Designing a minibinder against a bacterial pleckstrin homology domain

The starting design is a helical minibinder of 93 residues that rests its second, third and fourth helices against a bacterial pleckstrin homology domain-containing protein from Actinomycetes.

Target sequence: MADIRLTDGHLEVALTRREKIAGLLGDLRVPVAAIGHVDVVDNAFDAVRGLRAPGLAIPGLTRVGTWRGRGRRTFVVARAGQPALVVDLEGQRYDRLVLSTTDAASLRDRLRAAVR

Starting binder sequence: HLFNYLARRVAHIEKNGSGTFDEILEILEALVEMLENARSEGEKARLKALGVRAKRALLKAEARAWGVSEEDARPSIERHARAFVRFLDRVAQ

Folding the sequences together gives this model.
């Protein structure tokens, strides 16, 4: 699914073609310095607030796209049955990333170490 | 040849109100890949038009999954289809 890497002080998210089409999303590159908080949640959908912009939301299965509310934008690539990395950002196009990945805990630990 | 096959698949889904999310996404993936490699403006136009039809089918399937009638979902479907046109225009550059 999405490829998530920590490279040269940046968090990089490379999406599959399917994810780009479903969510009308592009790849992301954000500086680690912009990260305010990082956590892992068991249910990705609990970390998603607001209304869906153009994208895809299948009940109980997946949400891909941008969620908007109260002037905030959330980049969402989420699936049921998989933990999600939740990244809060400052001064970026998105205020939050919600990314389902089997590597969520490892990425959280690496990002927390890099932020401090 | 591949275009005609995909066009028939989309037409069938439209007529029957059928097609799984995976099936429609597979069609869209193929159309976007063809669009990335398209050589003429005529080919790009045909691929974009078929892609928008497939995206509408996906949005209708989404509405059904949420229990929203096609009529009630229509304004949202049209808005999101227009956003998809802009996405396809970027792909075709």
């Amino acid at each position: 699914m999405a490829d998530i890497r920590l490279t040269d002080g940046h968090l990089e998210v490379a999406l599959t073609r399917r994810e780009k089409i479903a969510g009308l999303l592009g790849d992301l590159r954000v500086p680690v310095a912009a990260i305010g908080h990082v956590d892992v949640v068991d249910n990705a959908f609990d970390a998603v607030r607001g209304l869906r912009a153009p994208g895809l939301a299948i009940p109980g299965l997946t949400r891909v796209g941008t969620w908007r509310g109260r002037g905030r934008r959330t980049f969402v690539v989420a699936r049921a049955g998989q933990p999600a990395l939740v990244v809060d950002l400052e001064g970026q196009r998105y205020d939050r990333l919600v990314l389902s990945t089997t590597d969520a805990a490892s990425l959280r630990d690496r990002l927390r170490a890099a932020v401090r | 040849h591949l275009f005609n096959y995909l066009a028939r698949r989309v037409a069938h889904i439209e007529k029957n109100g059928s097609g799984t999310f995976d099936e429609i996404l597979e069609i869209l993936e193929a159309l976007v890949e063809m669009l990335e490699n398209a050589r003429s403006e005529g080919e790009k136009a045909r691929l974009k038009a078929l892609g928008v039809r497939a995206k509408r089918a996906l949005l209708k399937a989404e509405a059904r999954a949420w229990g929203v009638s096609e009529e009630d979902a229509r304004p949202s479907i049209e808005r999101h289809a227009r956003a998809f046109v802009r996405f396809l225009d970027r792909v075709a550059q």

All structures here are computed, and each mutation's effect is inferred from how a model judges the predicted interface, with nothing measured.

The target offers a helix bearing Arg17, Arg18, Lys20, Ile21 and Ala22, a loop with Leu24, and strand residues between Arg52 and Ile58, followed by Pro59. Binder helix 2 meets the target helix with acidic and nonpolar side chains. Helix 3 lies mainly along the target's Leu56 to Pro59, and helix 4 reaches both the target helix and the region around Arg52. Each step mutates the running best, which at first is the starting design.

Step 1 puts methionine in place of His80 on binder helix 4, where the histidine hydrogen bonds to the target's Arg52 and rests against Pro54. The mutation is predicted to impair binding greatly. Methionine touches Arg52 but loses the hydrogen bond and the Pro54 contact, and the salt bridge from binder Asp22 to target Arg18 also goes. A polar ring probably suits this spot better than a flexible nonpolar chain.

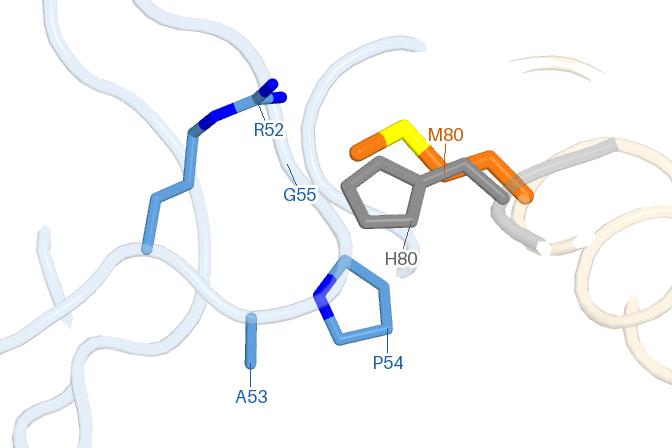
Methionine (orange) in place of His80 (gray), with target residues Arg52, Ala53, Pro54 and Gly55 in blue. These views use one predicted model apiece and draw its polar contacts as dashes; the description keeps to bonds found in a majority of the models.

Step 2 tries glutamine in place of Glu26, a helix 2 residue that only grazes the target's Arg18. The computed effect is neutral, and the running best stays. Glutamine is just as marginal a neighbor of Arg18, which suggests that the negative charge here contributes little.

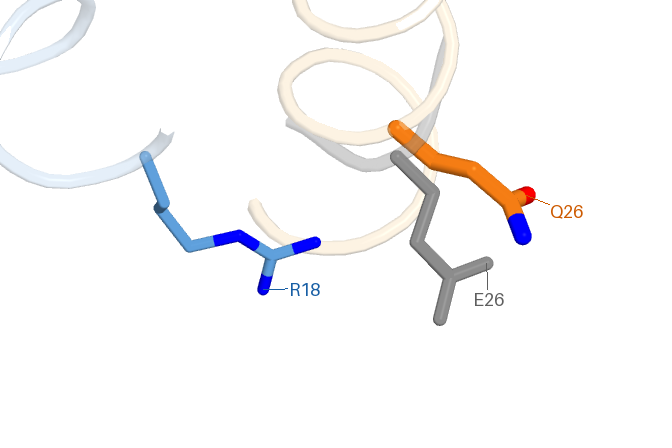
Glutamine in place of Glu26, near the target's Arg18.

In step 3, helix 2 receives tyrosine in place of Leu25, which lies against the target's Arg18. By the model, this design is much less likely to bind. Tyrosine keeps that contact and also reaches the target's Ile21, Ala22 and Leu56, but the binder's Phe21 and Leu58 come away from Leu56, and its His80 stops hydrogen bonding to target Arg52. The larger side chain may be pushing a hydroxyl into nonpolar surroundings, at a cost its added contacts cannot repay.

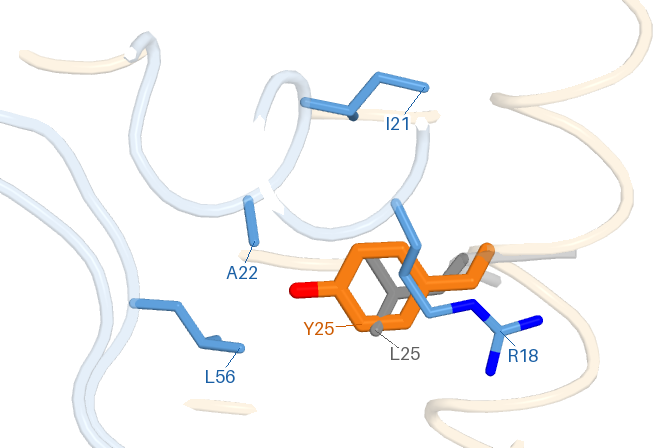
Tyrosine in place of Leu25, with the target's Arg18, Ile21, Ala22 and Leu56.

Step 4 puts serine in place of Trp66 on helix 3. The tryptophan covers the target's Ala57 and Pro59 and hydrogen bonds to the Ala57 backbone. This mutation is computed to be unfavorable. Serine hardly reaches either residue and makes no such bond, and the binder's Ala65 loses touch with Pro59. Either the missing ring surface or the missing bond could be responsible, and this step alone cannot separate them.

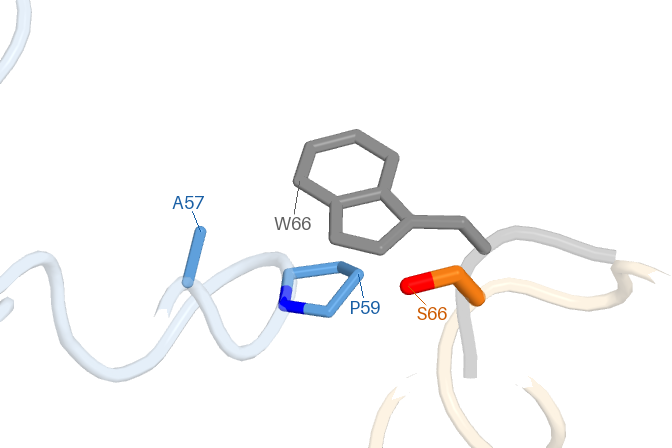
Serine in place of Trp66, beside the target's Ala57 and Pro59.

Step 5 tests histidine in place of the binder's Leu25, the neighbor of target Arg18. Binding is predicted to be impaired. Histidine touches Arg18 and Ala22 of the target, while the binder's Phe21 and Leu58 again lose contact with target Leu56. As with tyrosine, a ring carrying polar atoms seems a poor substitute for a hydrocarbon side chain.

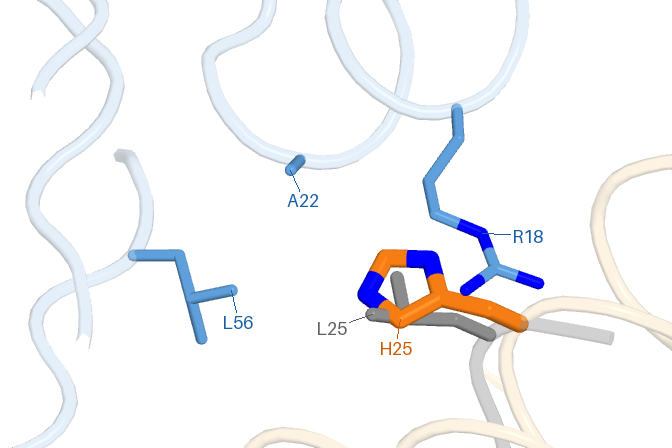
Histidine in place of Leu25, with the target's Arg18, Ala22 and Leu56.

Step 6 brings tyrosine in place of the binder's Glu26, at the fringe of the target's Arg18. The design is about as likely to bind as before, by the model, and the mutation is not kept. Tyrosine only brushes Arg18, and the other contacts hold. This position appears too peripheral for size or charge to matter much.

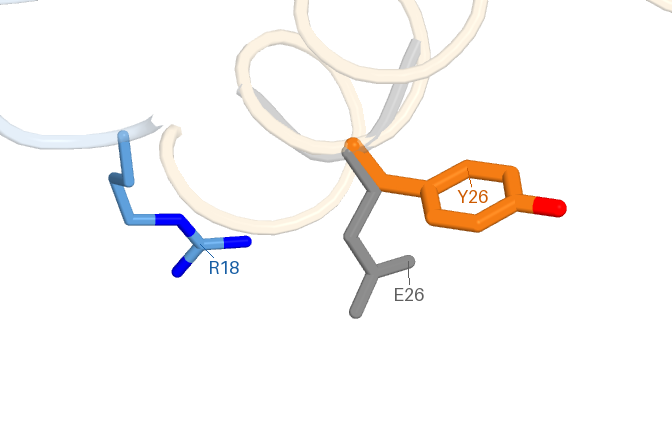
Tyrosine in place of Glu26, near the target's Arg18.

Step 7 puts aspartate in place of Glu62 on helix 3. The glutamate forms a salt bridge with the target's Arg52, lies against Leu56 and hydrogen bonds to the backbone of Ala57. The change is computed to be strongly unfavorable. Aspartate retains the salt bridge and the Leu56 contact but loses the backbone bond, and the hydrogen bond from binder His80 to Arg52 goes too. Being one methylene shorter, it probably cannot reach the arginine and the backbone at once.

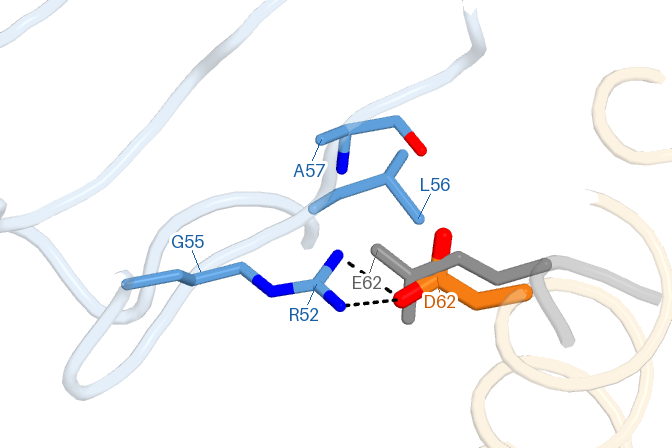
Aspartate in place of Glu62, with the target's Arg52, Gly55, Leu56 and Ala57.

Step 8 tries phenylalanine in place of the binder's Trp66, whose ring sits on the target's Ala57 and Pro59 and bonds to the Ala57 backbone. Predicted binding is essentially unchanged, so tryptophan stays. Phenylalanine covers both residues without making the hydrogen bond. Read alongside serine, this suggests that the ring surface matters and this particular bond is dispensable.

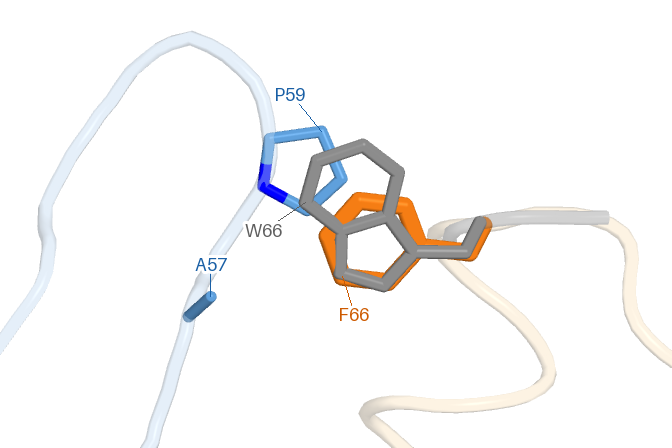
Phenylalanine in place of Trp66, beside the target's Ala57 and Pro59.

Step 9 puts leucine in place of Ala81, a helix 4 residue with no consistent contact with the target. The mutation is predicted to improve binding, and this design becomes the running best. Leucine makes no lasting target contact either. Elsewhere, binder Glu29 gains contact with target Arg17, while the binder's Phe21, Ala83 and Phe84 lose contact with the target's Leu56, Pro54 and Ile21, respectively. These shifts do not explain the gain. Leucine might alter how the binder's helices settle together, but that is conjecture.

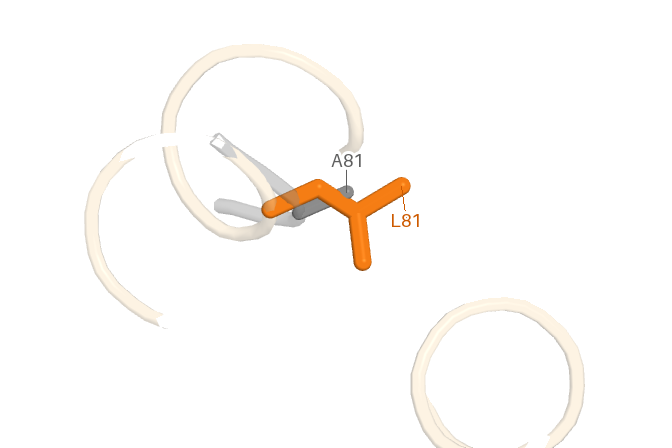
Leucine in place of Ala81, with no target residue near enough to be drawn.

Step 10, with Leu81 carried forward, tries phenylalanine in place of Lys55 on helix 3. The lysine hydrogen bonds to the backbone of the target's Ile21. The mutation is computed to be favorable, so the running best now carries both Leu81 and Phe55. The ring gives up the hydrogen bond and settles against the target's Leu24, while binder Glu29 loses contact with Ile21. An uncharged side chain plausibly suits this nonpolar patch better, since partly burying a lysine strips water from its charge.

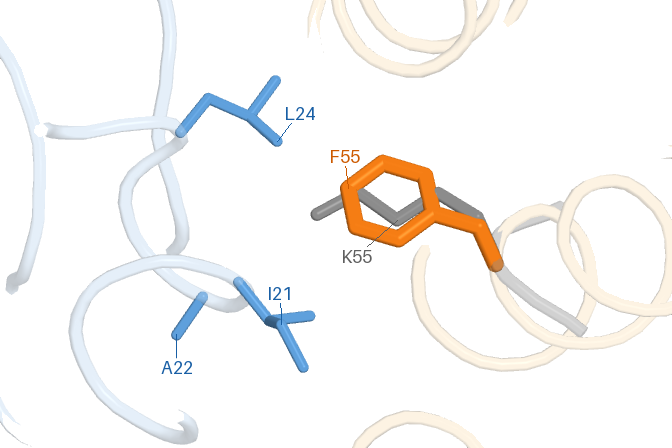
Phenylalanine in place of Lys55, with the target's Ile21, Ala22 and Leu24.

Step 11 puts tyrosine in place of the binder's Glu62, which in the running best pairs with the target's Arg52, touches Leu56 and Ala57, and bonds to the Ala57 backbone. The model makes this design far less likely to bind. Tyrosine keeps the bond and contact with Ala57 but loses the salt bridge and Leu56. The hydrogen bonds that the binder's Ser76 and His80 make to Arg52 in the running best also disappear. The backbone bond alone seems insufficient, just as the salt bridge was with aspartate.

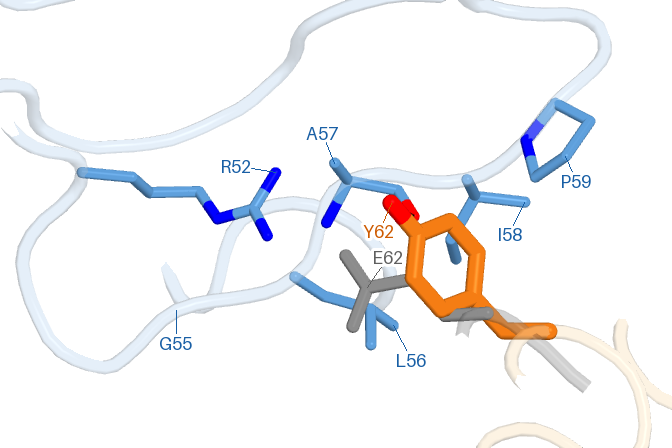
Tyrosine in place of Glu62, with the target's Arg52 and Gly55 through Pro59.

Step 12 tests glutamine in place of Phe87 on helix 4, where the ring lies across the target's Lys20, Ile21 and Leu24. A large impairment of binding is predicted. Glutamine hydrogen bonds to the Lys20 backbone and still touches Leu24, but leaves Ile21, and binder Ser76 loses its bond to target Arg52. The new polar interaction apparently cannot replace broad hydrophobic cover.

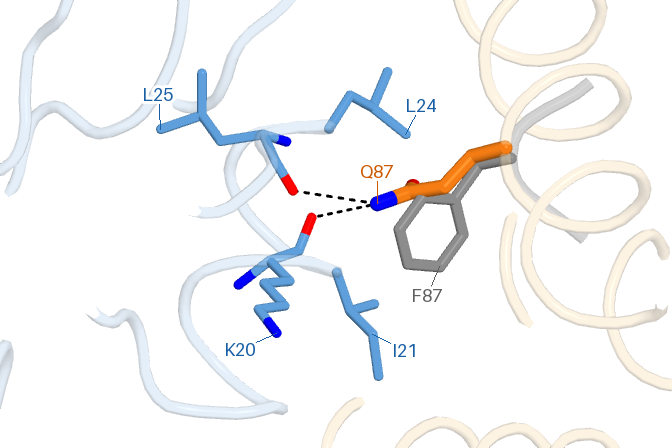
Glutamine in place of Phe87, with the target's Lys20, Ile21, Leu24 and Leu25.

In step 13, helix 3 takes tyrosine in place of Ala65, whose methyl group meets the target's Pro59. This is computed to be highly unfavorable. Tyrosine still touches Pro59 and gains no other partner, while the binder's Ser76 and His80 lose their hydrogen bonds to target Arg52. There may be too little room for a ring, so that fitting it disturbs the interface farther away.

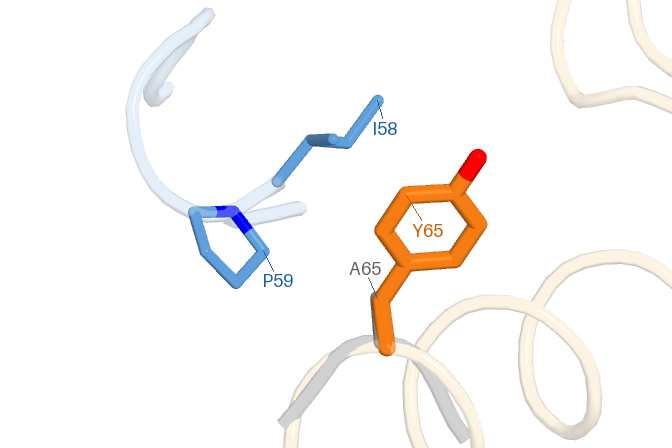
Tyrosine in place of Ala65, beside the target's Ile58 and Pro59.

Step 14 puts isoleucine in place of Glu62, the binder's link to the target's Arg52, Leu56 and Ala57. The mutation is predicted to impair binding severely. Isoleucine retains only the Leu56 contact, while binder Leu58 loses that same neighbor and binder Ser76 loses its bond to Arg52. A hydrocarbon side chain can supply neither the salt bridge nor the backbone bond, which likely accounts for the result.

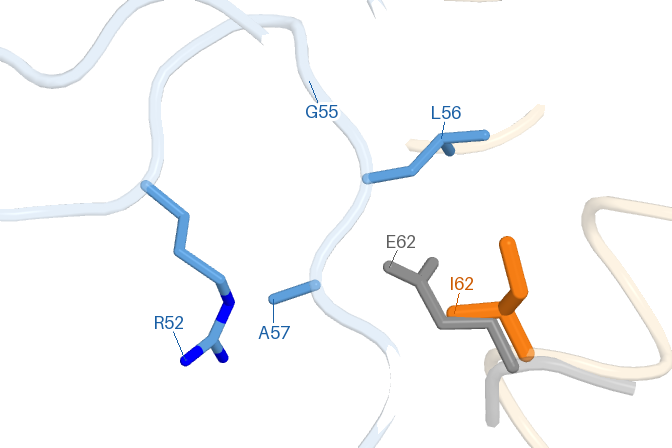
Isoleucine in place of Glu62, with the target's Arg52, Gly55, Leu56 and Ala57.

Step 15 tries histidine in place of the binder's Phe55, which rests on the target's Leu24. The model finds no appreciable difference, and phenylalanine remains. Histidine only skims the target's Ile21 and Leu24. The binder's Leu25 and Glu29 pick up target Ala22 and Ile21, respectively, and its Ser76 loses the bond to target Arg52. Close contact with Leu24 thus seems optional for this position.

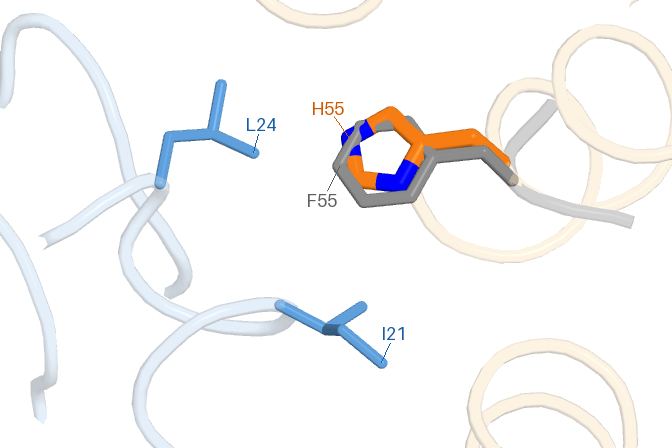
Histidine in place of Phe55, near the target's Ile21 and Leu24.

Step 16 brings glutamate in place of the binder's Leu25, which leans on the target's Arg18. The resulting design is much less likely to bind, by the model. Glutamate touches Arg18 without forming a salt bridge, and hydrogen bonds are lost from binder Ser76 to target Arg52 and from binder His80 to the target's Gly55 backbone. Arg18 already pairs with the binder's Asp22 and Glu29, so another acid may simply crowd like charges where nonpolar surface is needed.

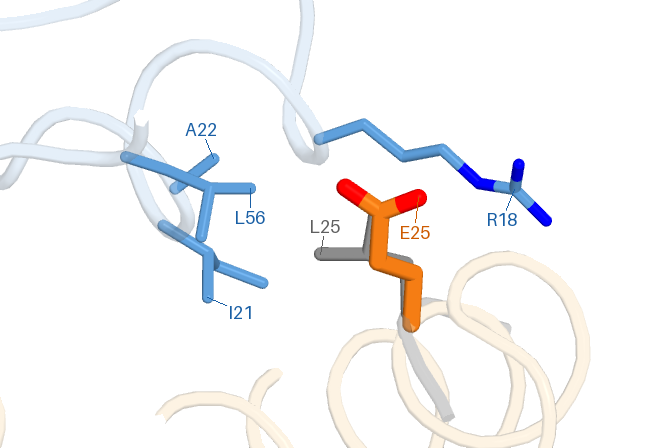
Glutamate in place of Leu25, with the target's Arg18, Ile21, Ala22 and Leu56.

Step 17 puts phenylalanine in place of the same binder residue, Leu25, next to target Arg18. The mutation is computed to be roughly neutral and is not carried forward. The ring reaches the target's Arg18, Ile21, Ala22 and Leu56, while the binder's Ser76 and His80 lose their bonds to target Arg52 and His80 leaves target Pro54. Gains and losses may cancel. Tyrosine reaches the same residues and fares far worse, which points to its hydroxyl, although that mutation is made in the starting design.

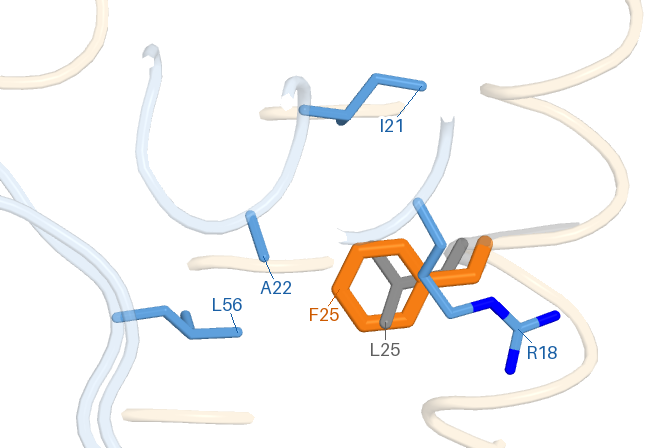
Phenylalanine in place of Leu25, with the target's Arg18, Ile21, Ala22 and Leu56.

Step 18 tests methionine in place of Phe55, the binder ring lying on target Leu24. Predicted binding holds level, and the running best is unchanged. Methionine has only glancing contact with the target's Ile21 and Leu24. Binder Glu29 regains Ile21, and binder His80 gains Leu24 while losing its bond to target Arg52. Since phenylalanine, histidine and methionine fare alike, the gain in step 10 may owe more to removing lysine than to adding a ring.

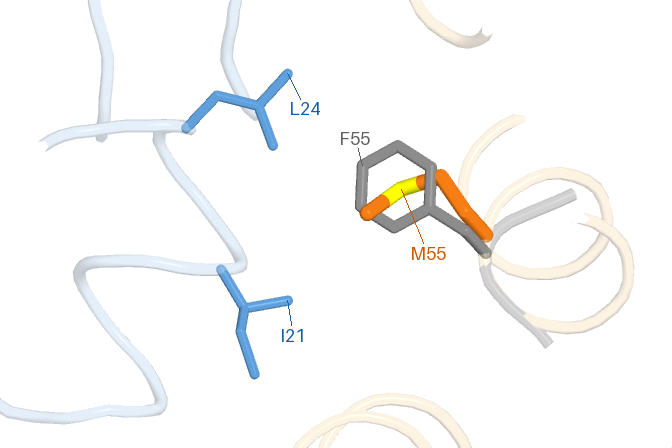
Methionine in place of Phe55, near the target's Ile21 and Leu24.

Step 19 puts glutamine in place of the binder's Glu62, which spans the target's Arg52 and the Ala57 backbone while lying against Leu56. The mutation is computed to be very unfavorable. Glutamine is left with just a faint touch on Ala57, and the wider interface rearranges. Among other shifts, binder Asp22 loses its salt bridge with target Arg18, binder Ala65 leaves target Pro59, and binder Glu36 gains a salt bridge with target Lys20. Glutamine is nearly the same size as glutamate, so the charge probably helps hold the binder in position.

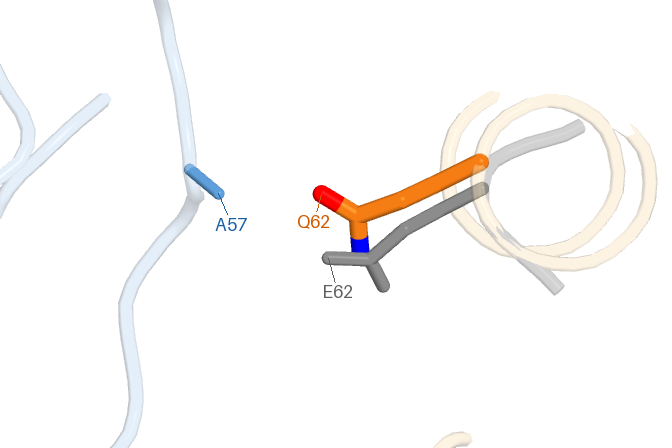
Glutamine in place of Glu62, with the previous binder overlaid on the new pose and the target's Ala57 drawn.

The best design overall is the one from step 10, with leucine in place of Ala81 and phenylalanine in place of Lys55. By the model, it is far more likely to bind than the starting design, and its interface is predicted with confidence.

Final binder sequence: HLFNYLARRVAHIEKNGSGTFDEILEILEALVEMLENARSEGEKARLKALGVRAFRALLKAEARAWGVSEEDARPSIERHLRAFVRFLDRVAQ

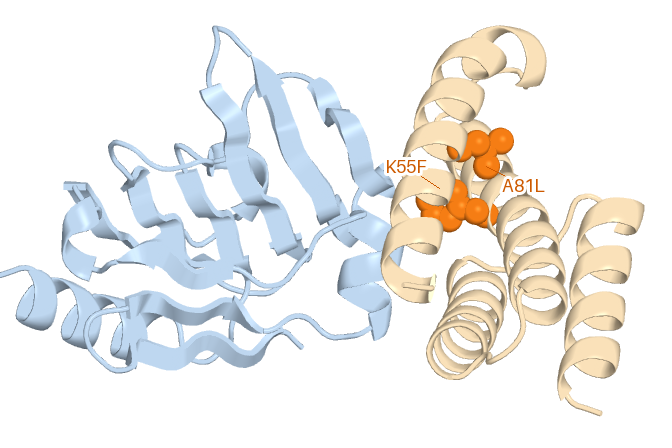
The whole final complex, with the target in pale blue, the binder in pale orange, and the binder's Phe55 and Leu81 side chains as orange spheres.

Along the target's strands, the predictions favor a glutamate at binder position 62, with the charge to pair with target Arg52 and the length to reach the Ala57 backbone as well. Shorter, neutral, aromatic and aliphatic replacements all fare much worse. They also favor histidine over methionine at binder position 80, although its bond to Arg52 is lost in some neutral variants and so may not be the whole reason. Beside the target's Pro59, they favor a small residue at binder position 65 and an aromatic ring at 66.

Around the target's helix, the favored design keeps the binder acids Asp22, Glu29 and Glu36 paired with the target's Arg17 and Arg18, though none of those acids is tested by mutation. The predictions favor nonpolar leucine or phenylalanine at binder position 25, phenylalanine at 87, and phenylalanine, histidine or methionine over lysine at 55. Leucine is preferred to alanine at 81 for reasons the contacts do not reveal, and position 26 tolerates both replacements tried. What they disfavor is a polar group at 25 or 87, a bulky ring at 65, loss of the ring at 66, and every tested departure from Glu62.